# Review of a nanobody designed against a Burkholderia cupin

The starting design was a 123-residue nanobody that laid all three CDR loops against a cupin domain-containing protein from Burkholderia. All structures and outcomes were computed rather than measured, with effects on binding judged by a model's score for the interface.

Target sequence: MQIVDVLGIAGQIDVRYFNRVVARSGDQVVRMSVMTEPFGWHRHDNADEVFVGIDGTLVLEVLEGDAVACVRLQRGQLATVPRGTVHRTRPEGGRSVNLTVESADASTEWCDGPAT

Starting nanobody: EVQLVESGGGLVQPGGSLRLSCAASGFDFEGYAMSWVRQAPGKGLEWIGRIEFLDYTEYNPSLESLVTISRDNSKNTLYLQMNSLRAEDTATYYCARDLGGGSSRDLSFLDYWGQGTTVTVSS

Structure prediction before any mutation:
């Protein structure tokens, strides 16, 4: 058993975006993300994705029909993006740290965002 | 300070195999994903695949049957094994540090690149 210090790792990251696997549980993987810029619009057709706020505020933008819904995840909050849902993430206030939990075989389909 | 140096390129006959190496320094090698990219003469950049923490790999589907990416974290060395090489695999091959978003669609997540090693497939 090894301890992964997510906040310690995040404190050493000075690039605009950083994502890596930090843990595995069965067929599920836990990833961390550190970002100062948005990650692009995409979807996962074969996996739901749980987002967990760790530091700063992560804005999770979700395309619902013709509209974009925004969910703000602060430290200790989480939300699930159902499979097939087009979404993106961005930091609010300059920097965010989050975890995700998803199937290890999740595929990513890059998408165009809303027209406006 | 981040440095990536590819090696192992050269001339190889069609049907042959070749293993490329990428020596890395100046960063937490095991903690970052690493990608291979190639550029055939006169062509654009083509993402080959990546390896990340716990050795998860993802490949460009068009190349998946031809290549295997591996690494040795104790030596800070990334490898690309290529098999059944054809003339169309002639290219300069680059390793790059991957911020975790690299793919054939968006190479902007590759923040540091090596200078490349050239592979020529010719009889």
């Amino acid at each position: 058993m090894q301890i992964v210090d997510v906040l310690g790792i995040a404190g050493q990251i000075d690039v605009r975006y950083f994502n890596r696997v930090v843990a595995r549980s069965g067929d599920q993987v836990v990833r961390m993300s550190v970002m100062t810029e948005p990650f692009g619009w995409h979807r996962h057709d074969n996996a739901d994705e749980v987002f967990v706020g760790i530091d700063g505020t992560l804005v999770l933008e979700v395309l619902e029909g013709d509209a974009v819904a925004c969910v703000r995840l602060q430290r200790g909050q989480l939300a699930t993006v159902p499979r097939g849902t087009v979404h993106r993430t961005r930091p609010e206030g300059g920097r965010s740290v989050n975890l995700t939990v998803e199937s290890a075989d999740a595929s990513t389909e890059w998408c165009d965002g809303p027209a406006t | 300070e981040v440095q990536l140096v590819e090696s192992g390129g050269g001339l190889v006959q069609p049907g042959g195999s070749l293993r490329l190496s990428c020596a890395a320094s100046g960063f937490d090698f095991e903690g970052y994903a690493m990608s291979w990219v190639r550029q055939a003469p006169g062509k654009g950049l083509e993402w080959i695949g990546r390896i990340e923490f716990l050795d998860y790999t993802e490949y460009n589907p068009s190349l998946e049957s031809l290549v295997t990416i591996s690494r040795d974290n104790s030596k800070n060395t990334l490898y690309l094994q290529m098999n059944s090489l054809r003339a169309e695999d002639t290219a300069t091959y680059y390793c790059a540090r991957d911020l975790g978003g690299g793919s054939s669609r968006d190479l902007s997540f590759l923040d540091y690149w090596g200078q490349g090693t050239t592979v020529t497939v010719s009889s």

Numbering is sequential along each chain and follows no antibody scheme. In CDR1, Tyr32 rested on target Phe18. In CDR2, Glu52 formed a salt bridge with target Arg31, while Phe53 and Tyr56 gathered around target Val21. In CDR3, Leu99, Ser108 and Phe109 lay along the target stretch from Val15 to Asn19, and Arg105 reached target Trp110 and Asp112.

## Trial 1

The first mutation put leucine in place of Phe53, which lay against target Arg20 and Val21. The variant was inferior by the score, and the starting design remained the incumbent. No reliable pose emerged, so the cause was unclear, though leucine's shape may have fitted this surface poorly.

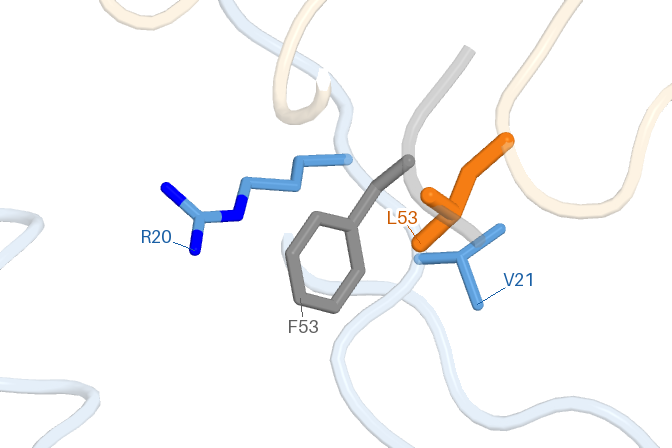
Leucine in place of Phe53 near target Arg20 and Val21, with the old side chain gray, the new one orange and target residues blue. Each close-up shows one of several predicted models, with close polar atoms joined by dashes; the text goes by what most predictions agree on, which may be fewer bonds.

## Trial 2

Glutamate was tried in place of Phe109, whose ring contacted target Arg16, Tyr17 and Phe39. By the score, this was far inferior, and the nanobody could not be placed with confidence. A carboxylate probably could not replace the ring's packing against two aromatic residues, even with an arginine nearby.

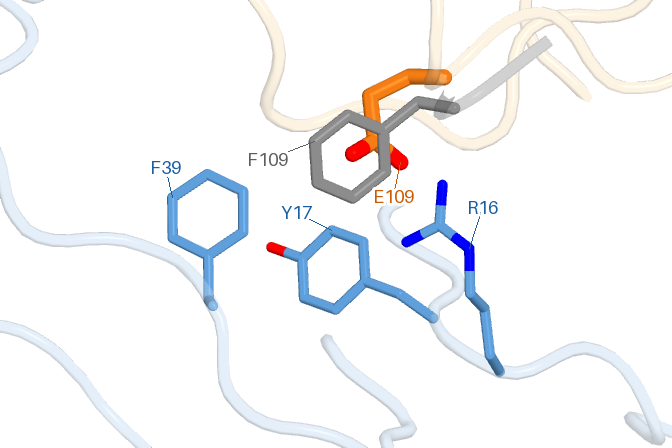
Glutamate in place of Phe109, with target Arg16, Tyr17 and Phe39.

## Trial 3

Valine went in place of Leu99, which touched target Val15 and Tyr17 and shared a backbone hydrogen bond with target Asn19. The score was essentially unchanged, and leucine stayed. Valine kept the backbone bond and the Val15 contact while trading Tyr17 for target Phe18. Gains elsewhere in CDR1 and CDR2 may have offset losses at binder Arg105 and Ser108.

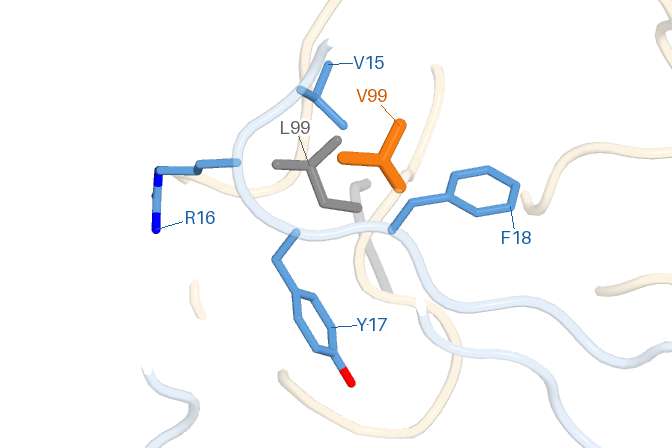
Valine in place of Leu99, with target Val15, Arg16, Tyr17 and Phe18.

## Trial 4

This trial combined leucine in place of Ala33 in CDR1 with lysine in place of Gly102 in CDR3. Neither old residue had a consistent target contact. The pair proved superior by the score and became the incumbent. Leu33 now lay against target Arg20, and Lys102 against target Phe39 and Trp110. The longer side chains plausibly filled unused space, although their contributions could not be separated.

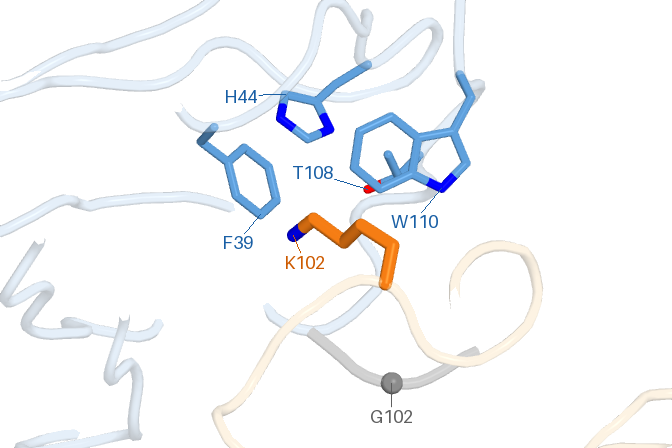
Lysine in place of Gly102, with target Phe39, His44, Thr108 and Trp110, and the old binder laid onto the new pose.

## Trial 5

Glutamine was put in place of Gly31, a CDR1 residue that only grazed target Phe18 and Arg20. The variant scored about level with the incumbent and was not kept. Gln31 made a hydrogen bond to target Arg20, perhaps worth little more than the cost of ordering a flexible side chain.

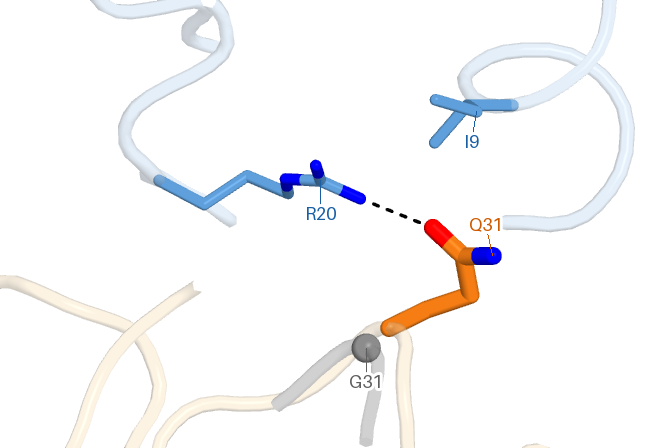
Glutamine in place of Gly31, with target Ile9 and Arg20.

## Trial 6

Lysine in place of Phe53 came with tyrosine in place of Phe109. In the incumbent, the first ring met target Arg20 and the second met target Tyr17 and Phe39. The result was far inferior by the score, with no dependable pose. Lysine may have been repelled by the arginine, or tyrosine's hydroxyl may have lacked room.

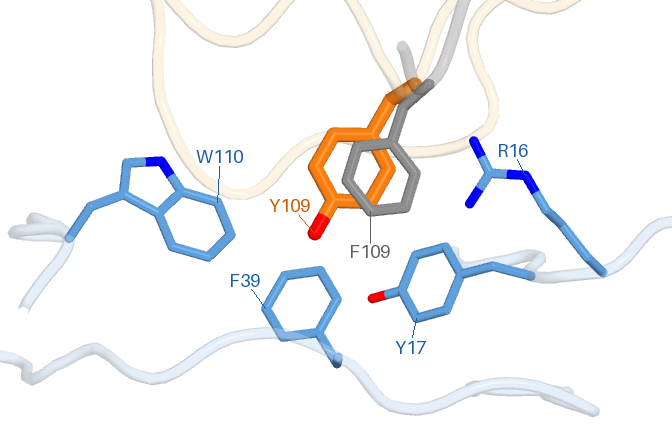
Tyrosine in place of Phe109, laid onto the earlier pose, with target Arg16, Tyr17, Phe39 and Trp110.

## Trial 7

Valine was tried in place of Phe53, again at the contact with target Arg20. The score hardly moved, and the incumbent stood. Valine preserved that contact, suggesting that an aromatic ring was dispensable here.

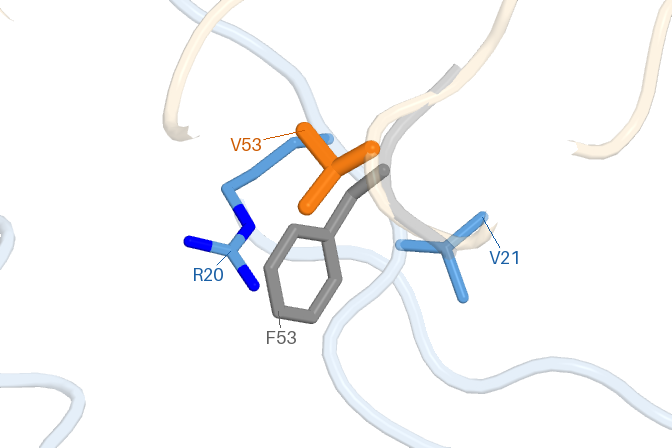
Valine in place of Phe53, with target Arg20 and Val21.

## Trial 8

Glutamate went in place of Tyr32, the CDR1 residue resting on target Phe18. This mutation was far inferior by the score and left the pose uncertain. As at binder position 109, the likely cost was the exchange of aromatic packing for a charge beside a nonpolar surface.

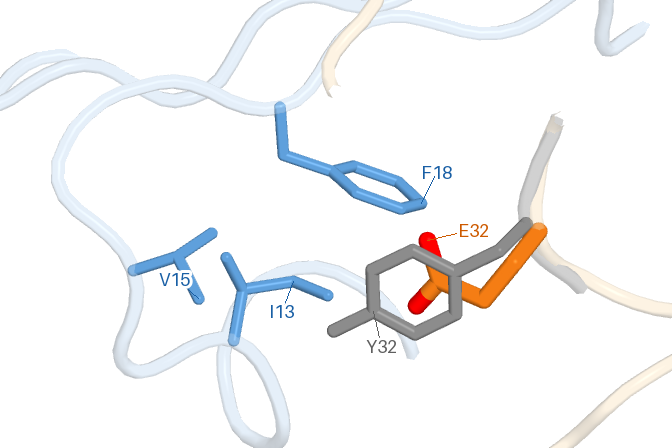
Glutamate in place of Tyr32, laid onto the earlier pose, with target Ile13, Val15 and Phe18.

## Trial 9

Three mutations came together: glutamine in place of Gly31, valine in place of Phe53 and asparagine in place of Glu58. Gly31 had skimmed target Phe18 and Arg20, Phe53 had leaned on that arginine, and Glu58 in CDR2 had no lasting contact. The combination was superior by the score, and all three were carried forward.

Gln31 hydrogen-bonded to target Arg20, Val53 packed against it, and binder Ser103 gained a contact with target Trp110. Asn58 found no regular partner. Since the first two mutations had each been neutral alone, the gain may have come from their pairing or indirectly from Asn58; the contacts did not settle which.

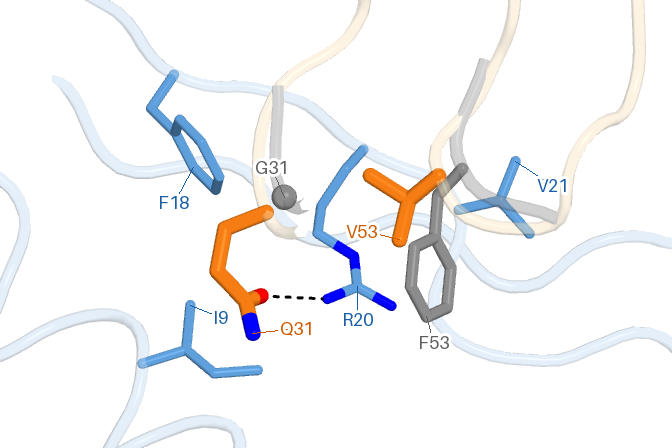
Valine in place of Phe53 and glutamine in place of Gly31, with target Ile9, Phe18, Arg20 and Val21.

## Trial 10

The variant carried tyrosine in place of Leu33, leucine in place of Val53 and glutamine in place of Leu54. The first two positions had contacted target Arg20, and the third target Val21. It was far inferior by the score and yielded no trustworthy pose. Crowding around the arginine was one possibility, and leucine at 53 had already fared poorly, but no single mutation could be blamed.

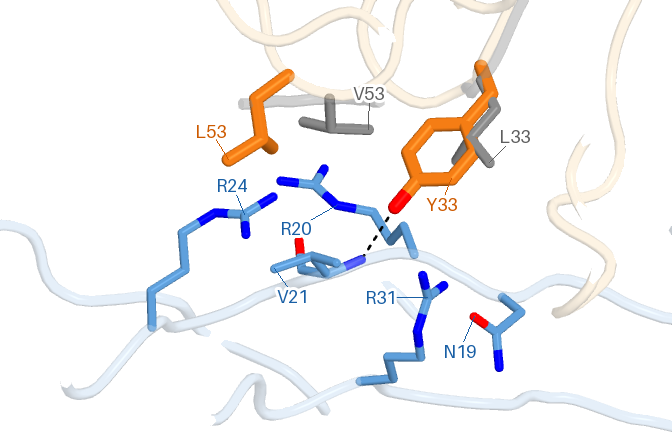
Tyrosine in place of Leu33 and leucine in place of Val53, with target Asn19, Arg20, Val21, Arg24 and Arg31.

## Trial 11

Valine in place of Tyr32 was joined by tryptophan in place of Leu33 and valine in place of Arg97 in CDR3. The old residues had touched target Phe18, Arg20 and, faintly, Val15, respectively. By the score the variant was far inferior, and its placement was unresolved. Lost aromatic packing, excess bulk at 33 or a shifted CDR3 base could each have contributed.

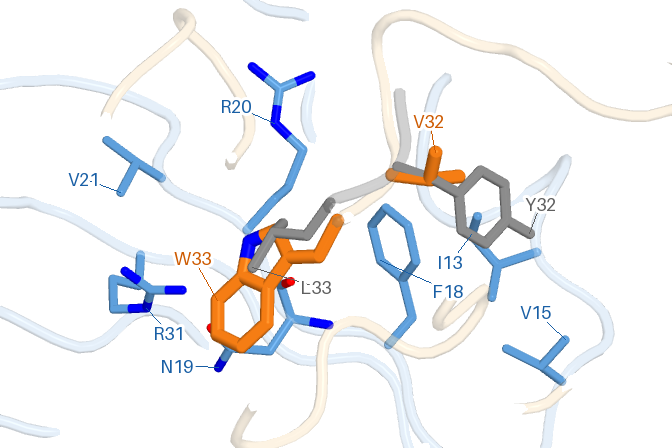
Tryptophan in place of Leu33 and valine in place of Tyr32, laid onto the earlier pose, with target Ile13, Val15, Phe18, Asn19, Arg20, Val21 and Arg31.

## Trial 12

Three starting residues returned: glycine in place of Gln31, phenylalanine in place of Val53 and glycine in place of Lys102. Gln31 and Val53 had engaged target Arg20. In this incumbent, Lys102 lay against target Phe39, His44 and Thr108 and formed salt bridges with target Glu49 and Glu102.

The reversion was inferior by the score. Phe53 spread over target Arg20, Val21 and Val22, but the glutamine's hydrogen bond and all the lysine's contacts vanished. Losing the lysine seemed the likeliest cause, though it was not tested alone.

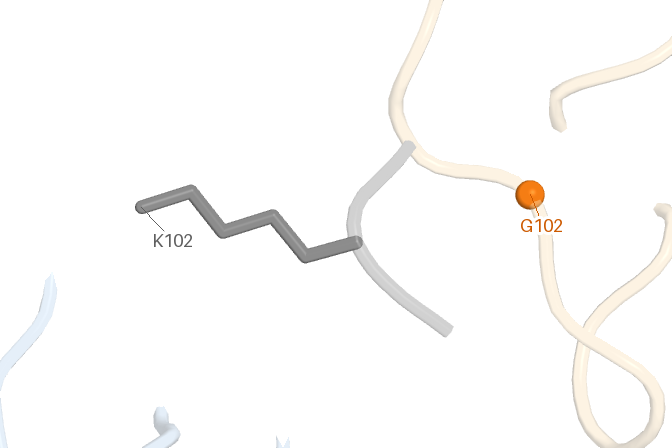
Glycine in place of Lys102, with the old binder laid onto the new pose and no target residue near enough to draw.

## Trial 13

Isoleucine was put in place of Val53, adding one carbon beside target Arg20. It came out inferior by the score, so valine remained. Ile53 still met the arginine, while binder Ser103 lost its contact with target Trp110. Size alone did not explain the result, because the larger phenylalanine had been tolerated.

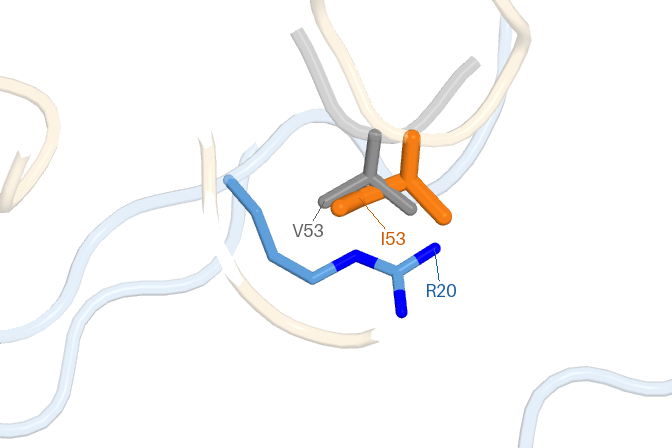
Isoleucine in place of Val53, with target Arg20.

## Trial 14

This trial set arginine in place of Leu33 and, in CDR3, proline in place of Gly100 and arginine in place of Ser108. Leu33 had rested on target Arg20, Gly100 had brushed target Tyr17 and Asn19, and the Ser108 backbone had hydrogen-bonded to target Arg16. The variant was far inferior by the score, without a credible pose. Both new arginines may have faced like charges, and proline may have distorted the loop.

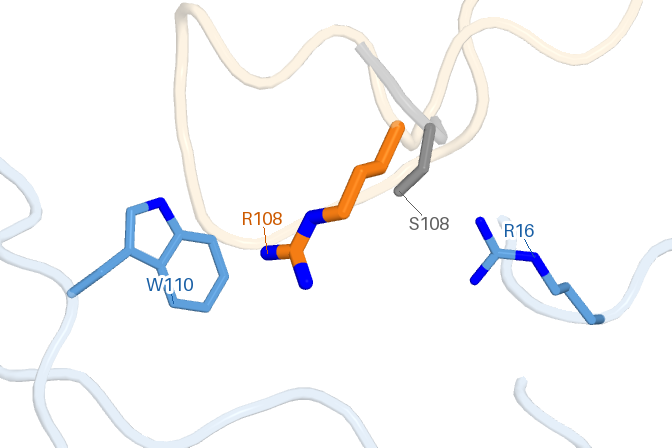
Arginine in place of Ser108, laid onto the earlier pose, with target Arg16 and Trp110.

## Trial 15

Aspartate went in place of Leu54, the CDR2 residue lying against target Val21. The variant was far superior by the score and became the incumbent. Asp54 kept that contact and added a salt bridge with target Arg24. This single mutation probably succeeded by bringing a complementary charge to an arginine-rich surface.

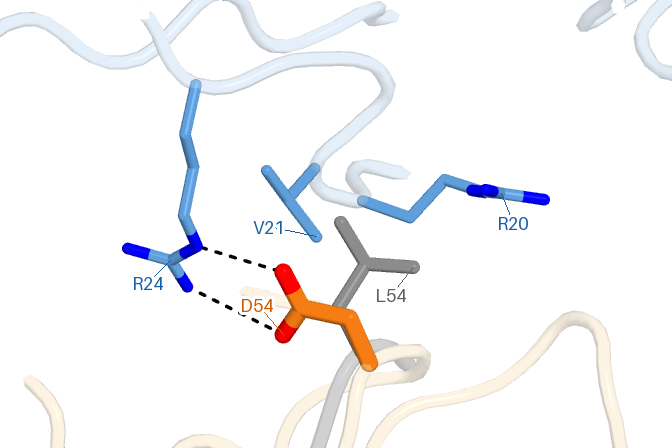
Aspartate in place of Leu54, with target Arg20, Val21 and Arg24.

## Trial 16

Proline was tried in place of Ser103, which in this incumbent's CDR3 made only glancing contact with target Thr108 and Trp110. The two designs were comparable by the score, and serine was retained. Pro103 packed against both residues, and binder Asp106 gained a hydrogen bond to target Trp110. The contacts did not explain why no benefit followed.

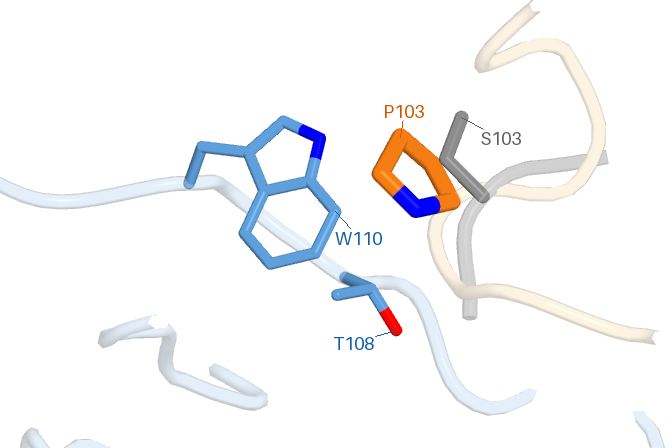
Proline in place of Ser103, with target Thr108 and Trp110.

## Trial 17

Isoleucine in place of Leu33 accompanied leucine in place of Val53, changing two residues that sat against target Arg20. The pair was far inferior by the score. Ile33 held its contact, but Leu53 scarcely reached the target. Despite new contacts with target Val21, binder Asp54 lost its salt bridge, and binder Arg50 came close to the like charge of target Arg31. A shift of CDR2 may therefore have spoiled its charge pairing.

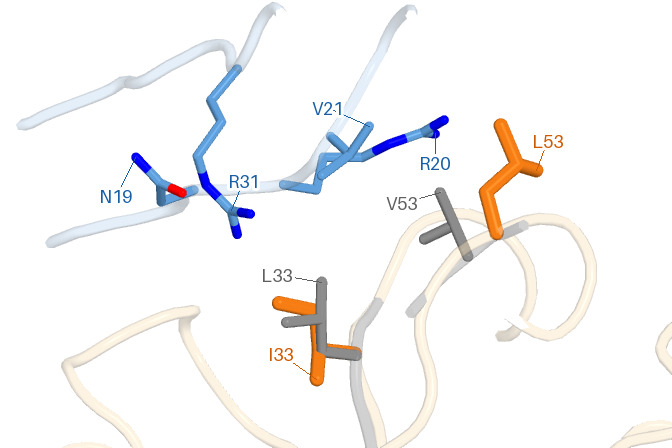
Isoleucine in place of Leu33 and leucine in place of Val53, with target Asn19, Arg20, Val21 and Arg31.

## Trial 18

Tryptophan was put in place of Asp54, which touched target Val21 and paired with target Arg24. The variant was inferior by the score, and aspartate stayed. Trp54 covered target Val4, Val21, Val22 and Ala23, but this broader nonpolar contact apparently did not repay the lost salt bridge.

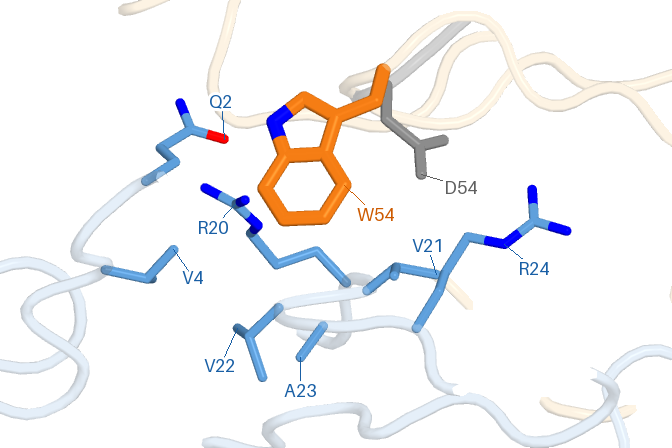
Tryptophan in place of Asp54, with target Gln2, Val4, Arg20, Val21, Val22, Ala23 and Arg24.

## The final design

The best design was the incumbent from trial 15, far superior to the start by the score and with a confidently predicted interface. It carried six mutations: Gln31, Leu33, Val53, Asp54, Asn58 and Lys102.

Final nanobody: EVQLVESGGGLVQPGGSLRLSCAASGFDFEQYLMSWVRQAPGKGLEWIGRIEVDDYTNYNPSLESLVTISRDNSKNTLYLQMNSLRAEDTATYYCARDLGGKSSRDLSFLDYWGQGTTVTVSS

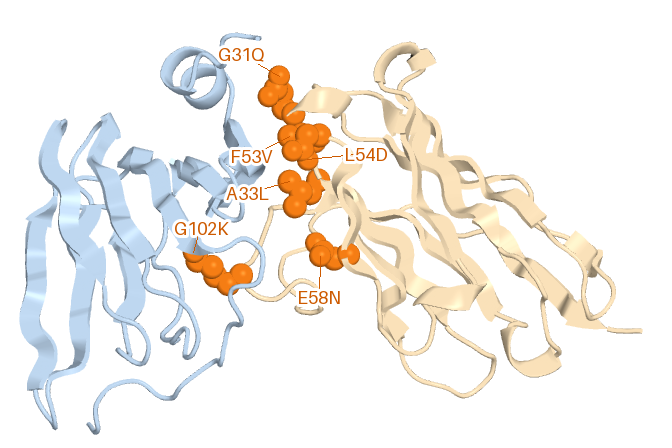
The final complex, with the target pale blue, the binder pale orange and side chains that differ from the start as orange spheres.

## What the target wants from a binder

The predictions favored complementary charges. The clearest case was binder Asp54 opposite target Arg24, beside the existing pairing of binder Glu52 with target Arg31. Binder Lys102 reached target Glu49 and Glu102, although its benefit was never isolated.

They also favored keeping aromatic residues on aromatic partners: binder Tyr32 on target Phe18, and binder Phe109 among target Tyr17, Phe39 and Trp110. Binder position 99 accepted leucine or valine, both preserving the backbone bond to target Asn19. Around target Arg20, the preferred binder set was a hydrogen-bonding Gln31 with nonpolar Leu33 and Val53.

The predictions argued against glutamate at binder positions 32 and 109, leucine or isoleucine at 53, and trading the acid at 54 for nonpolar bulk. Less certainly, since these were tried only in combinations, they disfavored large aromatics at 33 and positive charges facing target Arg16 or Arg20.